# Fitting a small helical binder to a greasy, positively charged site

How does a small protein cover a greasy surface while satisfying the charges right beside it? That is the problem posed by our target, a bacterial pyridoxamine 5'-phosphate oxidase N-terminal domain-containing protein. Its site mixes aromatic and aliphatic side chains with lysines, arginines and exposed backbone. Burying the nonpolar groups is favorable, but a polar group stripped of its water needs a new partner.

Here is the target: MAFVWDPDHRSFLDEHVWAILATGRRDGSPQQSMVGYAVDDEGCLLVSVKSYTAKWKNACRQPVVSLAVPDGRSHLVIYGKAETISTEPLRSVLTAQVFAALSGAPAPEPSTIVEMLDDQQRTVLRVTPEKAIFHT

And here is our starting minibinder, 78 residues long: QDFFELFQEFRRLASRGKAKNAEKFWKAVLAFLDYLESNAGDDPDYDTDPGSGFVDPNDPDAPDFMQIIRDKIRELEQ

Here is the predicted structure of the unmutated complex.
């Protein structure tokens, strides 16, 4: 029933931290931006975004998104649906995982970053993958 | 020096345990994310709020995000 990562696709994800995120504008056209990501214990992609940006507002309106993770001639495309998470404690718990993935360091204790996230109006997109296509 | 080279340098500092001030370390992570958002083309055709942080590259008062990142990395080395 649930999507399961192909091990080679998951390995490719684990070797990268940057992706291009595509969201749908109100008129149905795509909007794209470069983002940093983490992969959580359930295999969902976590993306830290500011609540006033198009990527956040588009995902709040409709959840269908995609991501592309490139590496030279290789790339992985993920199709899925985004949850929009803006409240504690889940926001800081998930953002701490993004910080860990980007830095390669252990995740911070979530309560220590709350003010930092508030200052930047940061929220989280949690993308549940539904399909992945890898080209090498 | 480009964004990805600075990012690799930051990760090397992290792996060496050189980041002693946790707040400064996580603010450096945010600076990398800020750079991506400033250059990602969060464009004015977003649905409700044009205040996306878009930066006119020809504005002499525009923030130099790459220099901000370099400064934060230098602070971590102290």
């Amino acid at each position: 029933m649930a999507f399961v990562w192909d091990p080679d696709h998951r390995s490719f994800l684990d070797e990268h931290v940057w992706a291009i995120l595509a969201t749908g504008r109100r008129d149905g056209s795509p909007q794209q931006s470069m983002v940093g990501y983490a992969v959580d214990d359930e295999g969902c992609l976590l993306v830290s975004v500011k609540s006033y940006t198009a990527k956040w507002k588009n995902a709040c309106r409709q959840p269908v998104v995609s991501l592309a993770v490139p590496d030279g001639r290789s790339h992985l495309v993920i199709y899925g649906k985004a949850e929009t998470i803006s409240t504690e404690p889940l926001r800081s718990v998930l953002t701490a995982q993004v910080f860990a993935a980007l830095s390669g360091a252990p995740a911070p204790e979530p309560s220590t970053i709350v003010e930092m996230l508030d200052d930047q109006q940061r929220t989280v997109l949690r993308v549940t993958p539904e399909k992945a296509i890898f080209h090498t | 020096q480009d964004f990805f080279e600075l990012f690799q340098e930051f990760r090397r500092l992290a792996s060496r345990g050189k980041a002693k001030n946790a707040e400064k370390f996580w603010k450096a992570v945010l600076a990398f994310l800020d750079y991506l958002e400033s250059n990602a083309g969060d464009d004015p055709d977003y649905d409700t709020d044009p205040g996306s942080g878009f930066v006119d590259p020809n504005d002499p008062d525009a923030p130099d995000f790459m220099q901000i990142i370099r400064d934060k990395i230098r602070e971590l080395e102290q």

Every structure and outcome we discuss is computed, and none is a laboratory measurement. Each variant is built on the best design so far, the current lead, and compared with it.

## 1. Phe10Tyr, Leu30Tyr and Asp34Asn

Phe10Tyr, Leu30Tyr and Asp34Asn versus the starting design: far weaker predicted binding. At the start, binder Phe10 rests on target Ser103, and binder Leu30 sits among the target's Phe99, Met116, Gln120 and Arg122. Binder Asp34 forms salt bridges with target Lys50 and Arg122 and a hydrogen bond to Gln120.

The variant cannot be placed reliably on the target. Crowding by larger side chains and loss of a negative charge are both plausible causes, but we cannot separate them.

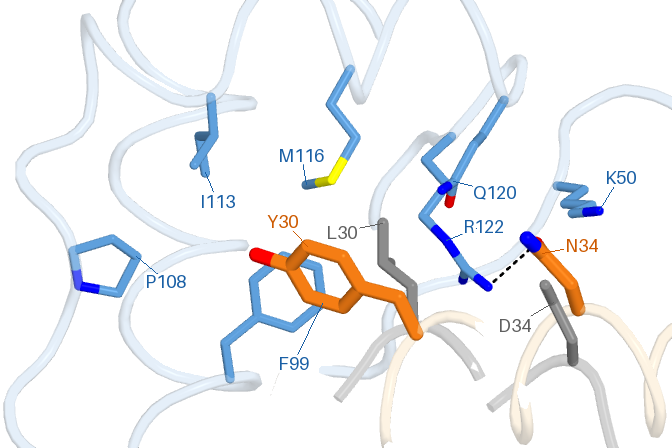
Leu30Tyr and Asp34Asn, with old side chains in gray, new ones in orange, and target residues including Lys50, Phe99, Met116 and Arg122 in blue. Here and below, any dashes link polar atoms that lie close in one sampled model; a bond that most other predictions lack is treated as absent in the text.

## 2. Glu37Phe

Glu37Phe in the binder is expected to lower affinity for the target sharply. From the second helix, the glutamate pairs with target Lys50 and Arg122 and hydrogen bonds to the Lys50 backbone. A phenyl ring can do neither, and no convincing complex emerges. The likely lesson is that this basic patch prefers an acid to a bulky, neutral ring.

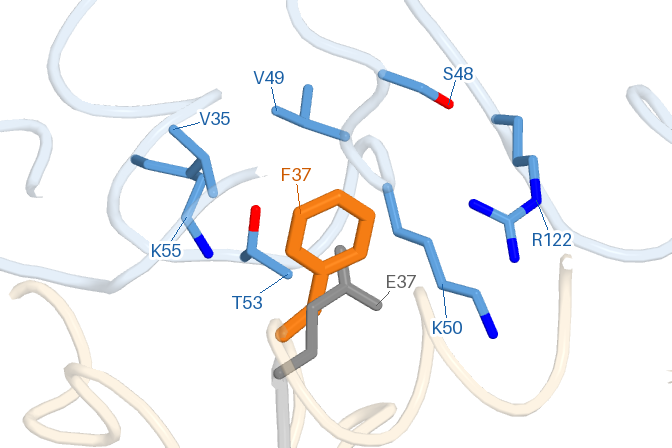
Glu37Phe with target residues including Lys50, Thr53, Lys55 and Arg122.

## 3. Phe10Trp

Consider Phe10Trp, which is predicted to worsen binding greatly. The phenylalanine, on the binder's first helix, lies against target Ser103. Tryptophan is also aromatic, yet it leaves us without a dependable bound structure. Perhaps its larger ring system does not fit here, though we have no new contacts to confirm that.

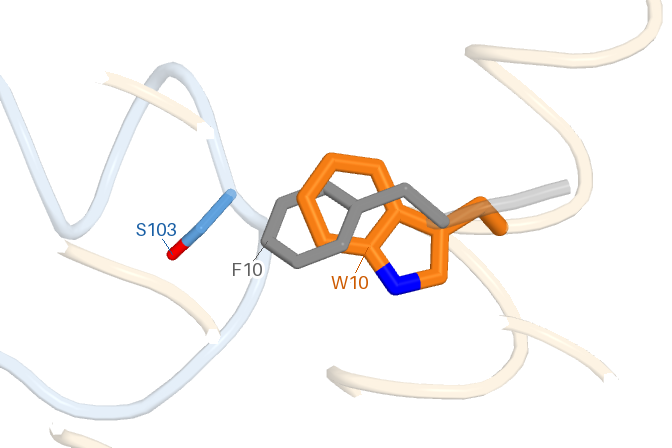
Phe10Trp beside target Ser103.

## 4. Ser52Phe

With Ser52Phe in place, predicted binding falls steeply. This serine sits in a binder loop and only grazes the target's Tyr52 and Thr53. The variant's position on the target is uncertain, and losing such light contact hardly explains it. A large ring may crowd the interface or reshape the loop.

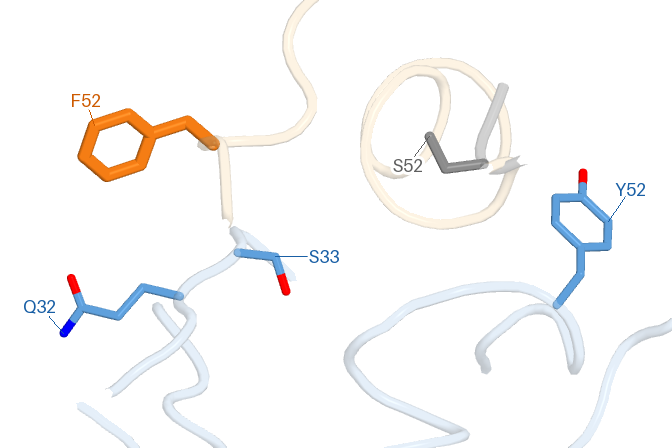
Ser52Phe, with the variant laid onto the earlier design's pose, near target Gln32, Ser33 and Tyr52.

## 5. Leu33Arg

Leu33Arg versus the current lead: much weaker, by prediction. Leu33, on the binder's second helix, nestles against target Leu102 and Arg122. Arginine would bring a positive charge up to both a hydrocarbon side chain and another positive charge. That mismatch probably explains why the variant finds no well-defined way to dock.

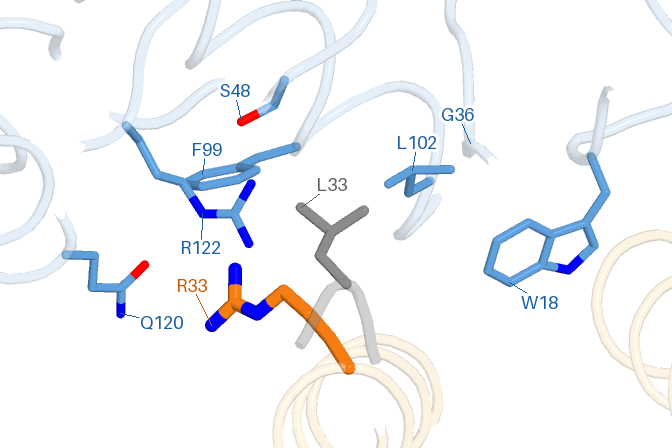
Leu33Arg among target residues including Trp18, Phe99, Leu102 and Arg122.

## 6. Ala14Leu, Glu37Tyr and Asp47Pro

Together, Ala14Leu, Glu37Tyr and Asp47Pro are expected to lower affinity severely. In the lead, binder Ala14 just brushes target Ser103, binder Glu37 engages target Lys50 and Arg122, and binder Asp47 has no regular partner across the interface.

We get no trustworthy complex. Another ring at position 37 recalls Glu37Phe, but the larger leucine or a proline in the third helix could also contribute. The starting design remains our lead.

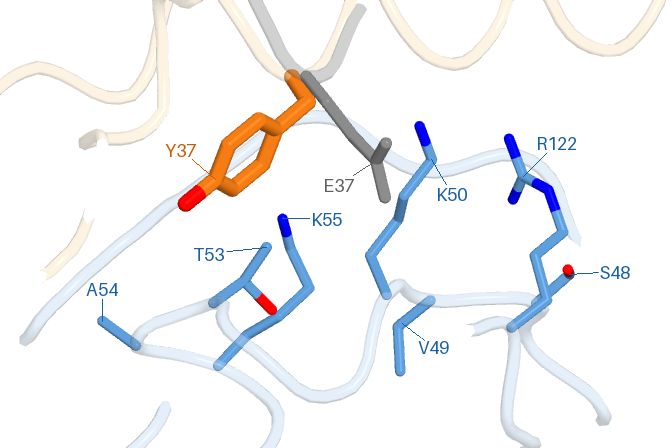
Glu37Tyr with target residues including Lys50, Lys55 and Arg122.

## 7. Ser15Lys

Consider Ser15Lys, which is predicted to improve binding. At this position on the binder's first helix, neither serine nor lysine makes lasting contact with the target, so contacts do not explain the gain. Lysine generally favors a helix more than serine does, which might help indirectly. We carry Ser15Lys forward in a new lead.

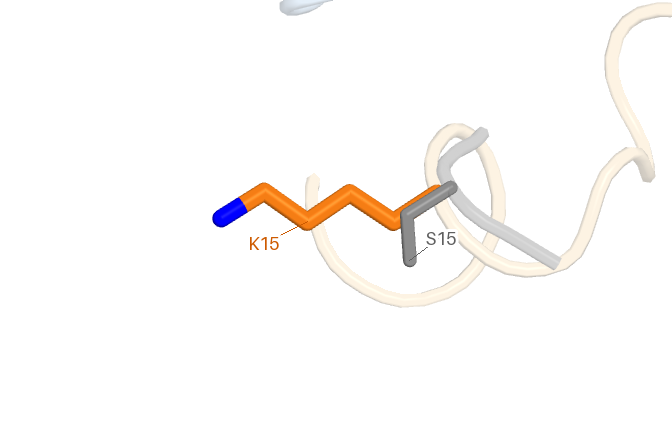
Ser15Lys, with no target residue close enough to be drawn.

## 8. Phe4Ile

With Phe4Ile in place, modelled binding falls. Near the beginning of the binder's first helix, Phe4 lies against target Trp18 and Met34, while isoleucine keeps hold of neither. The shorter, branched side chain apparently cannot reach this nonpolar patch. We keep the phenylalanine.

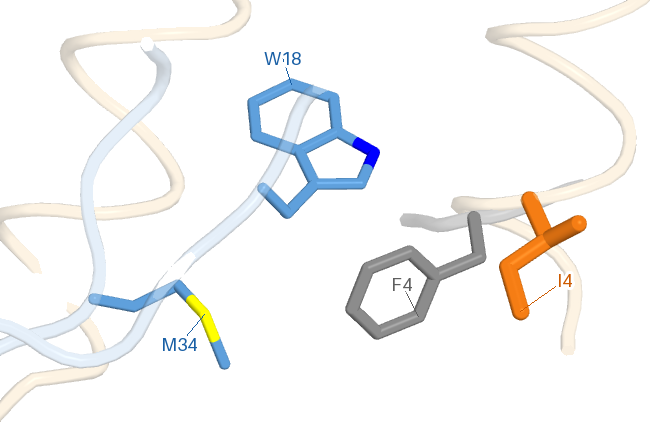
Phe4Ile beside target Trp18 and Met34.

## 9. Ala14Gly, Leu36Ala and Glu37Asp

Ala14Gly, Leu36Ala and Glu37Asp versus the current lead: stronger predicted binding. All three side chains shrink. Binder Gly14 gives up a faint touch on target Ser103, and binder Ala36 still meets target Trp18 and Met34 but lets go of Val35. Binder Asp37 retains the salt bridge to target Arg122 and trades the contacts with Lys50 for a salt bridge to Lys55.

Meanwhile, binder Phe3 gains contact with target Met34, and binder Phe32 and Leu33 reach target Trp18. Smaller side chains may let the helices settle closer while preserving the acid at position 37. No single change can claim the credit, and all three go forward.

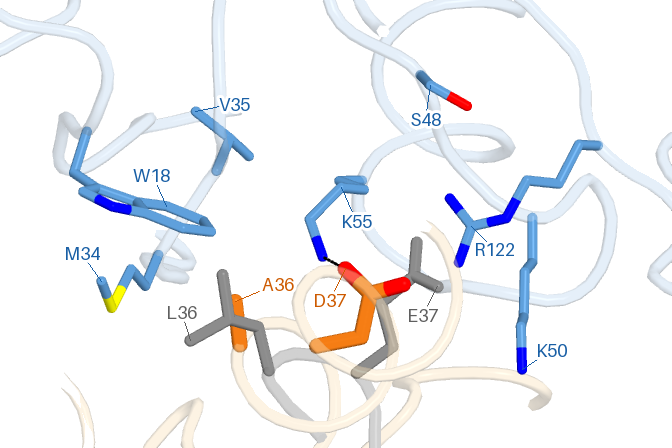
Glu37Asp and Leu36Ala with target residues including Trp18, Met34, Lys50, Lys55 and Arg122.

## 10. Phe4Tyr, Ala40Leu and Tyr46Phe

Phe4Tyr, Ala40Leu and Tyr46Phe in the binder are expected to leave affinity essentially intact. Binder Tyr4 holds on to target Met34 but loses Trp18. In the binder's loop, Leu40 leans on target Ser33 as alanine did. On the third helix, binder Phe46 leaves target Arg25 and only skims Ala54. These changes may each matter little, or they may offset one another. The lead stays as it is.

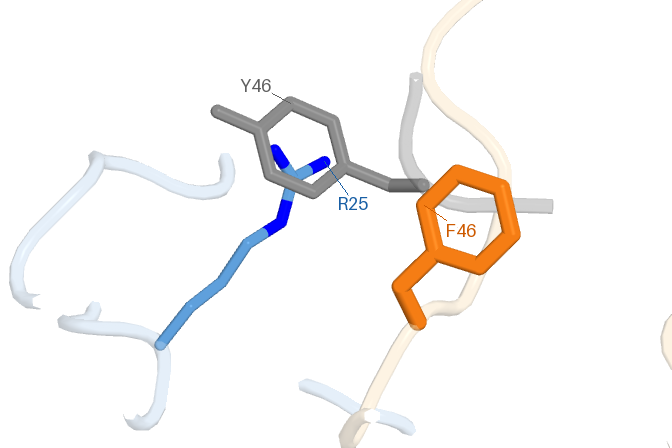
Tyr46Phe near target Arg25, with the old binder laid onto the new pose.

## 11. Tyr46His

Consider Tyr46His, which is predicted to leave binding about where it is. The binder's tyrosine rests against target Arg25, whereas histidine has no consistent contact with the target. We can infer that this particular contact contributes little. With no gain to carry forward, we keep Tyr46.

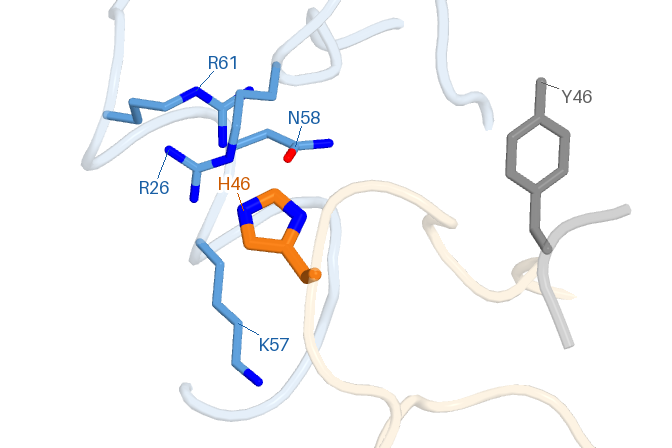
Tyr46His near target Arg26, Lys57, Asn58 and Arg61, with the old binder laid onto the new pose.

## 12. Pro57Glu

With Pro57Glu in place, computed binding rises. Neither residue at this binder loop position holds a contact with the target, and the differences appear elsewhere. Along the second helix, binder Ala22 now meets target Pro108, binder Trp26 reaches target Ile113, and binder Val29 reaches target Ser103. In exchange, binder Arg11 stops leaning on target Ser103, and binder Asp34 loses its hydrogen bond to target Gln120.

A freer loop or the added negative charge might shift how the binder sits, but the link is indirect. Pro57Glu joins the lead.

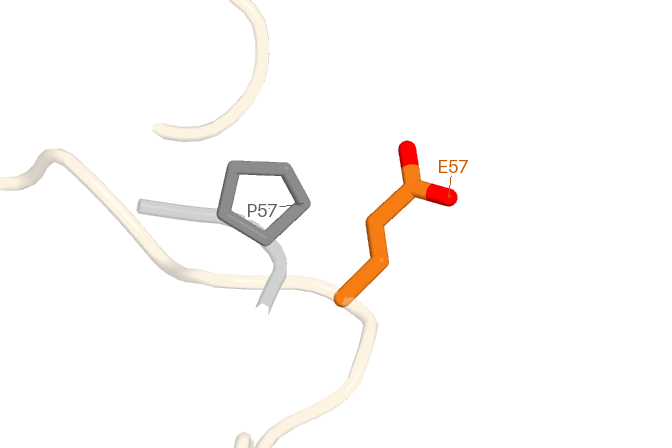
Pro57Glu, with no target residue near enough to appear.

## 13. Trp26Phe, Lys27Glu and Asp47Glu

Trp26Phe, Lys27Glu and Asp47Glu versus the current lead: weaker in the prediction. Trp26, on the binder's second helix, spans target Phe99, Pro108, Ile113 and Met116, and phenylalanine misses Ile113. Binder Glu27 picks up a glancing contact with target Met116, while binder position 47 stays out of the interface.

Binder Ala22 also loses target Pro108, though binder Arg11 gains packing against target Leu102. The smaller ring is a reasonable suspect, but this variant does not isolate it. We keep none of these changes.

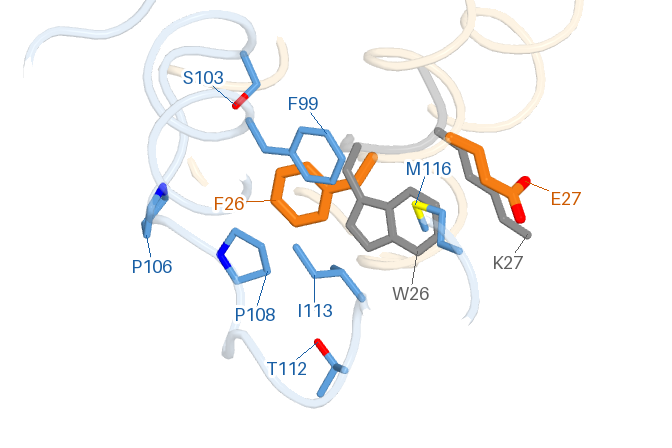
Trp26Phe and Lys27Glu with target residues including Phe99, Pro108, Ile113 and Met116.

## 14. Phe10Tyr, Lys18Leu and Phe32Gln

Phe10Tyr, Lys18Leu and Phe32Gln are expected to lower affinity by a wide margin. In the lead, binder Phe10 sits on target Ser103, binder Lys18 skirts target Pro106 from a loop, and binder Phe32 lies against target Trp18.

The variant has no reliable bound arrangement and is set aside. Once again a larger residue at position 10 accompanies a large loss, but replacing the Phe32 ring with a polar amide could matter just as much, and we cannot exclude Lys18Leu.

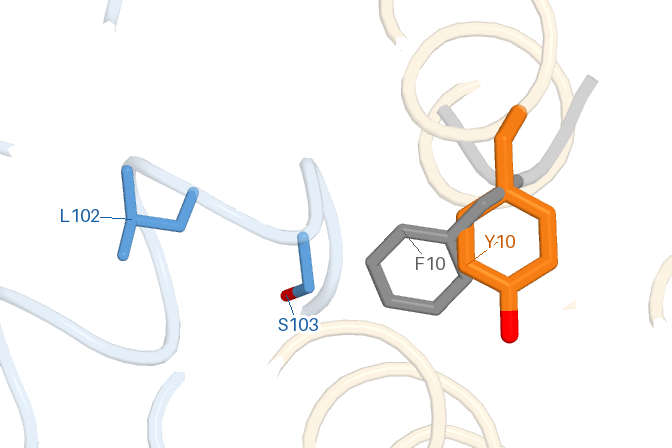
Phe10Tyr beside target Leu102 and Ser103.

## 15. Arg11Tyr

Consider Arg11Tyr, which is predicted to worsen binding. From the binder's first helix, arginine donates hydrogen bonds to the backbone of target Ala101 and Leu102. Tyrosine instead lies against target Leu102, Ser103 and Gly104. Binder Ala22 also slips off target Pro108, and binder Tyr46 off target Ala54.

A target helix ends here, and such ends typically expose carbonyl oxygens. Arginine suits them well, and the new packing seems a poor substitute. Arg11 stays.

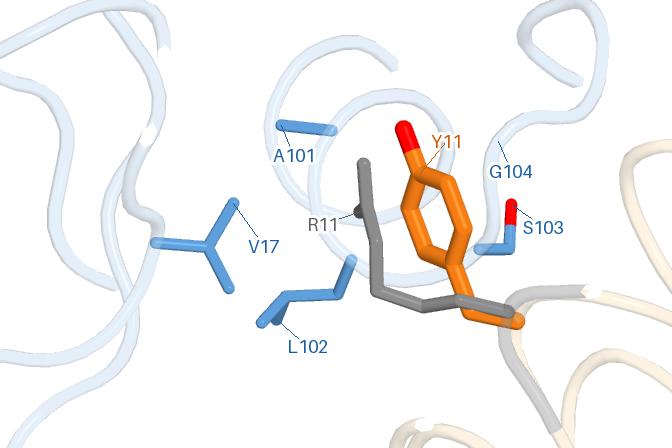
Arg11Tyr with target Val17, Ala101, Leu102, Ser103 and Gly104.

## 16. Trp26Phe

With Trp26Phe alone in place, predicted binding falls. Phenylalanine again keeps target Phe99, Pro108 and Met116 but misses Ile113. Binder Ala22 and Tyr46 lose target Pro108 and Ala54, respectively. New contacts from binder Arg11, Lys15 and Lys27 to target Leu102, Gly104 and Met116, in that order, do not make up the difference.

So this change is enough to cause a loss without Lys27Glu or Asp47Glu. Tryptophan's broader face probably covers this nonpolar surface better, and we retain it.

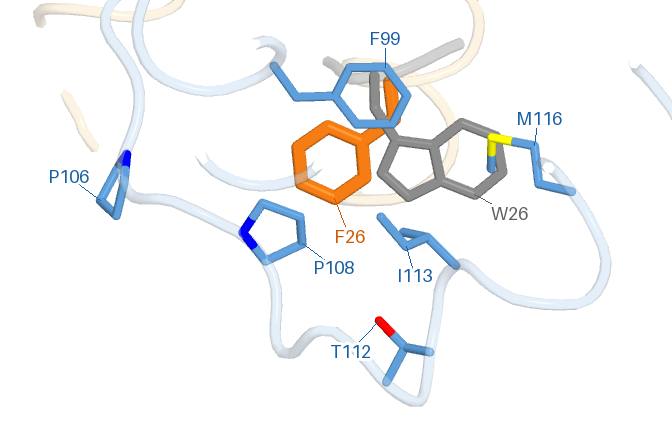
Trp26Phe among target residues including Phe99, Pro108, Ile113 and Met116.

## 17. Phe3Leu, Phe7Pro and Ala40Ser

Phe3Leu, Phe7Pro and Ala40Ser versus the current lead: far weaker modelled binding. Binder Phe3 covers target Trp18 and Met34, binder Phe7 covers target Val17, Trp18 and Leu102, and binder Ala40 scarcely reaches target Gln32.

No credible docking emerges, so the lead is unchanged. Proline is the natural suspect, since it removes a ring and interrupts the first helix's backbone hydrogen bonding, but the other changes may share the blame.

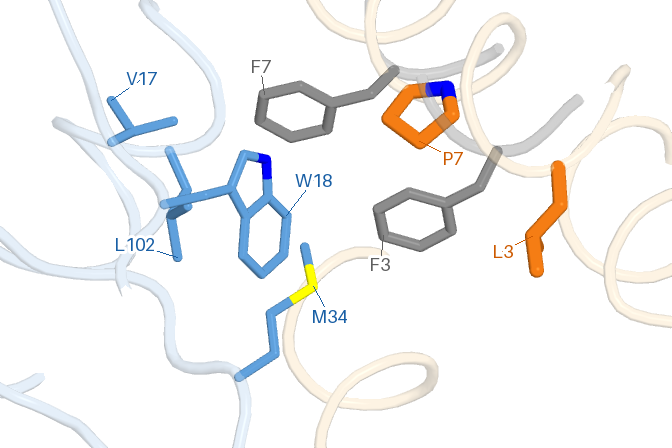
Phe7Pro and Phe3Leu, with the variant laid onto the earlier design's pose, near target Val17, Trp18, Met34 and Leu102.

## 18. Asp43Gly

Asp43Gly in the binder is expected to lower affinity for the target. This loop aspartate rests on target Gln31, and glycine loses that contact. Farther away, binder Ala22, Trp26 and Val29 lose target Pro108, Ile113 and Ser103, respectively. Binder Arg11 and Lys27 regain packing with target Ser103 and Met116, and binder Asp34 recovers its hydrogen bond to target Gln120.

This largely reverses the shift we saw with Pro57Glu, perhaps because glycine loosens a loop that helps position the binder. We keep Asp43.

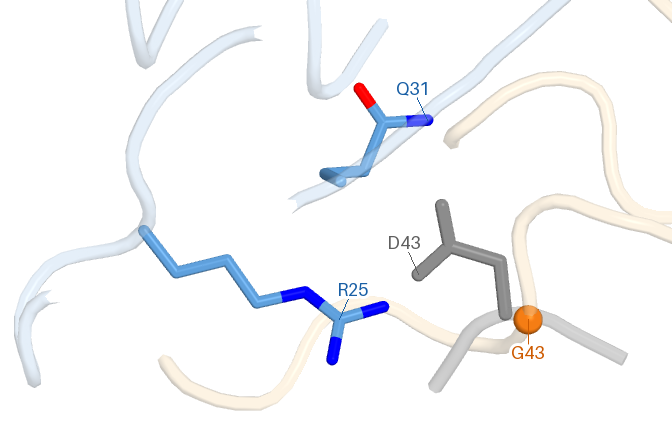
Asp43Gly near target Arg25 and Gln31.

## What this target wants from a binder

The best design overall carries Ala14Gly, Ser15Lys, Leu36Ala, Glu37Asp and Pro57Glu. It is predicted to bind far better than the starting design, and its interface is modelled with confidence.

Here is its sequence: QDFFELFQEFRRLGKRGKAKNAEKFWKAVLAFLDYADSNAGDDPDYDTDPGSGFVDENDPDAPDFMQIIRDKIRELEQ

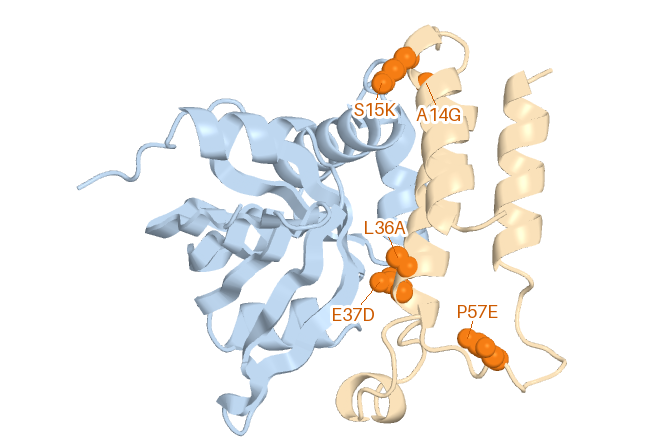
The whole final complex, with the target in pale blue, the binder in pale orange, and side chains that differ from the start as orange spheres.

The predictions favor a broad nonpolar face built from two helices. On the first, aromatic rings at binder positions 3, 4 and 7 cover the region around target Trp18 and Met34, and phenylalanine at position 10 fits against target Ser103. On the second, binder Trp26, Val29, Leu30 and Leu33 cover the surface around target Phe99, Leu102 and Met116, with binder Phe32 adding to the contact with target Trp18.

Around that face, they favor matched polar groups: arginine at binder position 11 for the target's exposed backbone, and acids at 34 and 37 for its basic patch. In the final complex, binder Asp34 pairs with target Lys50 and Arg122, binder Asp37 with target Lys55, and binder Asp49 with target Lys57. Small residues at binder positions 14 and 36 are favored as a package with Asp37, while binder Lys15 and Glu57 help without steadily touching the target.

The predictions argue against smaller side chains such as isoleucine at binder position 4 or phenylalanine at 26, added bulk at 10 or 52, tyrosine at 11, a positive charge at 33, a ring in place of the acid at 37, and glycine at 43. Proline within a helix also looks risky, although we see it only alongside other changes.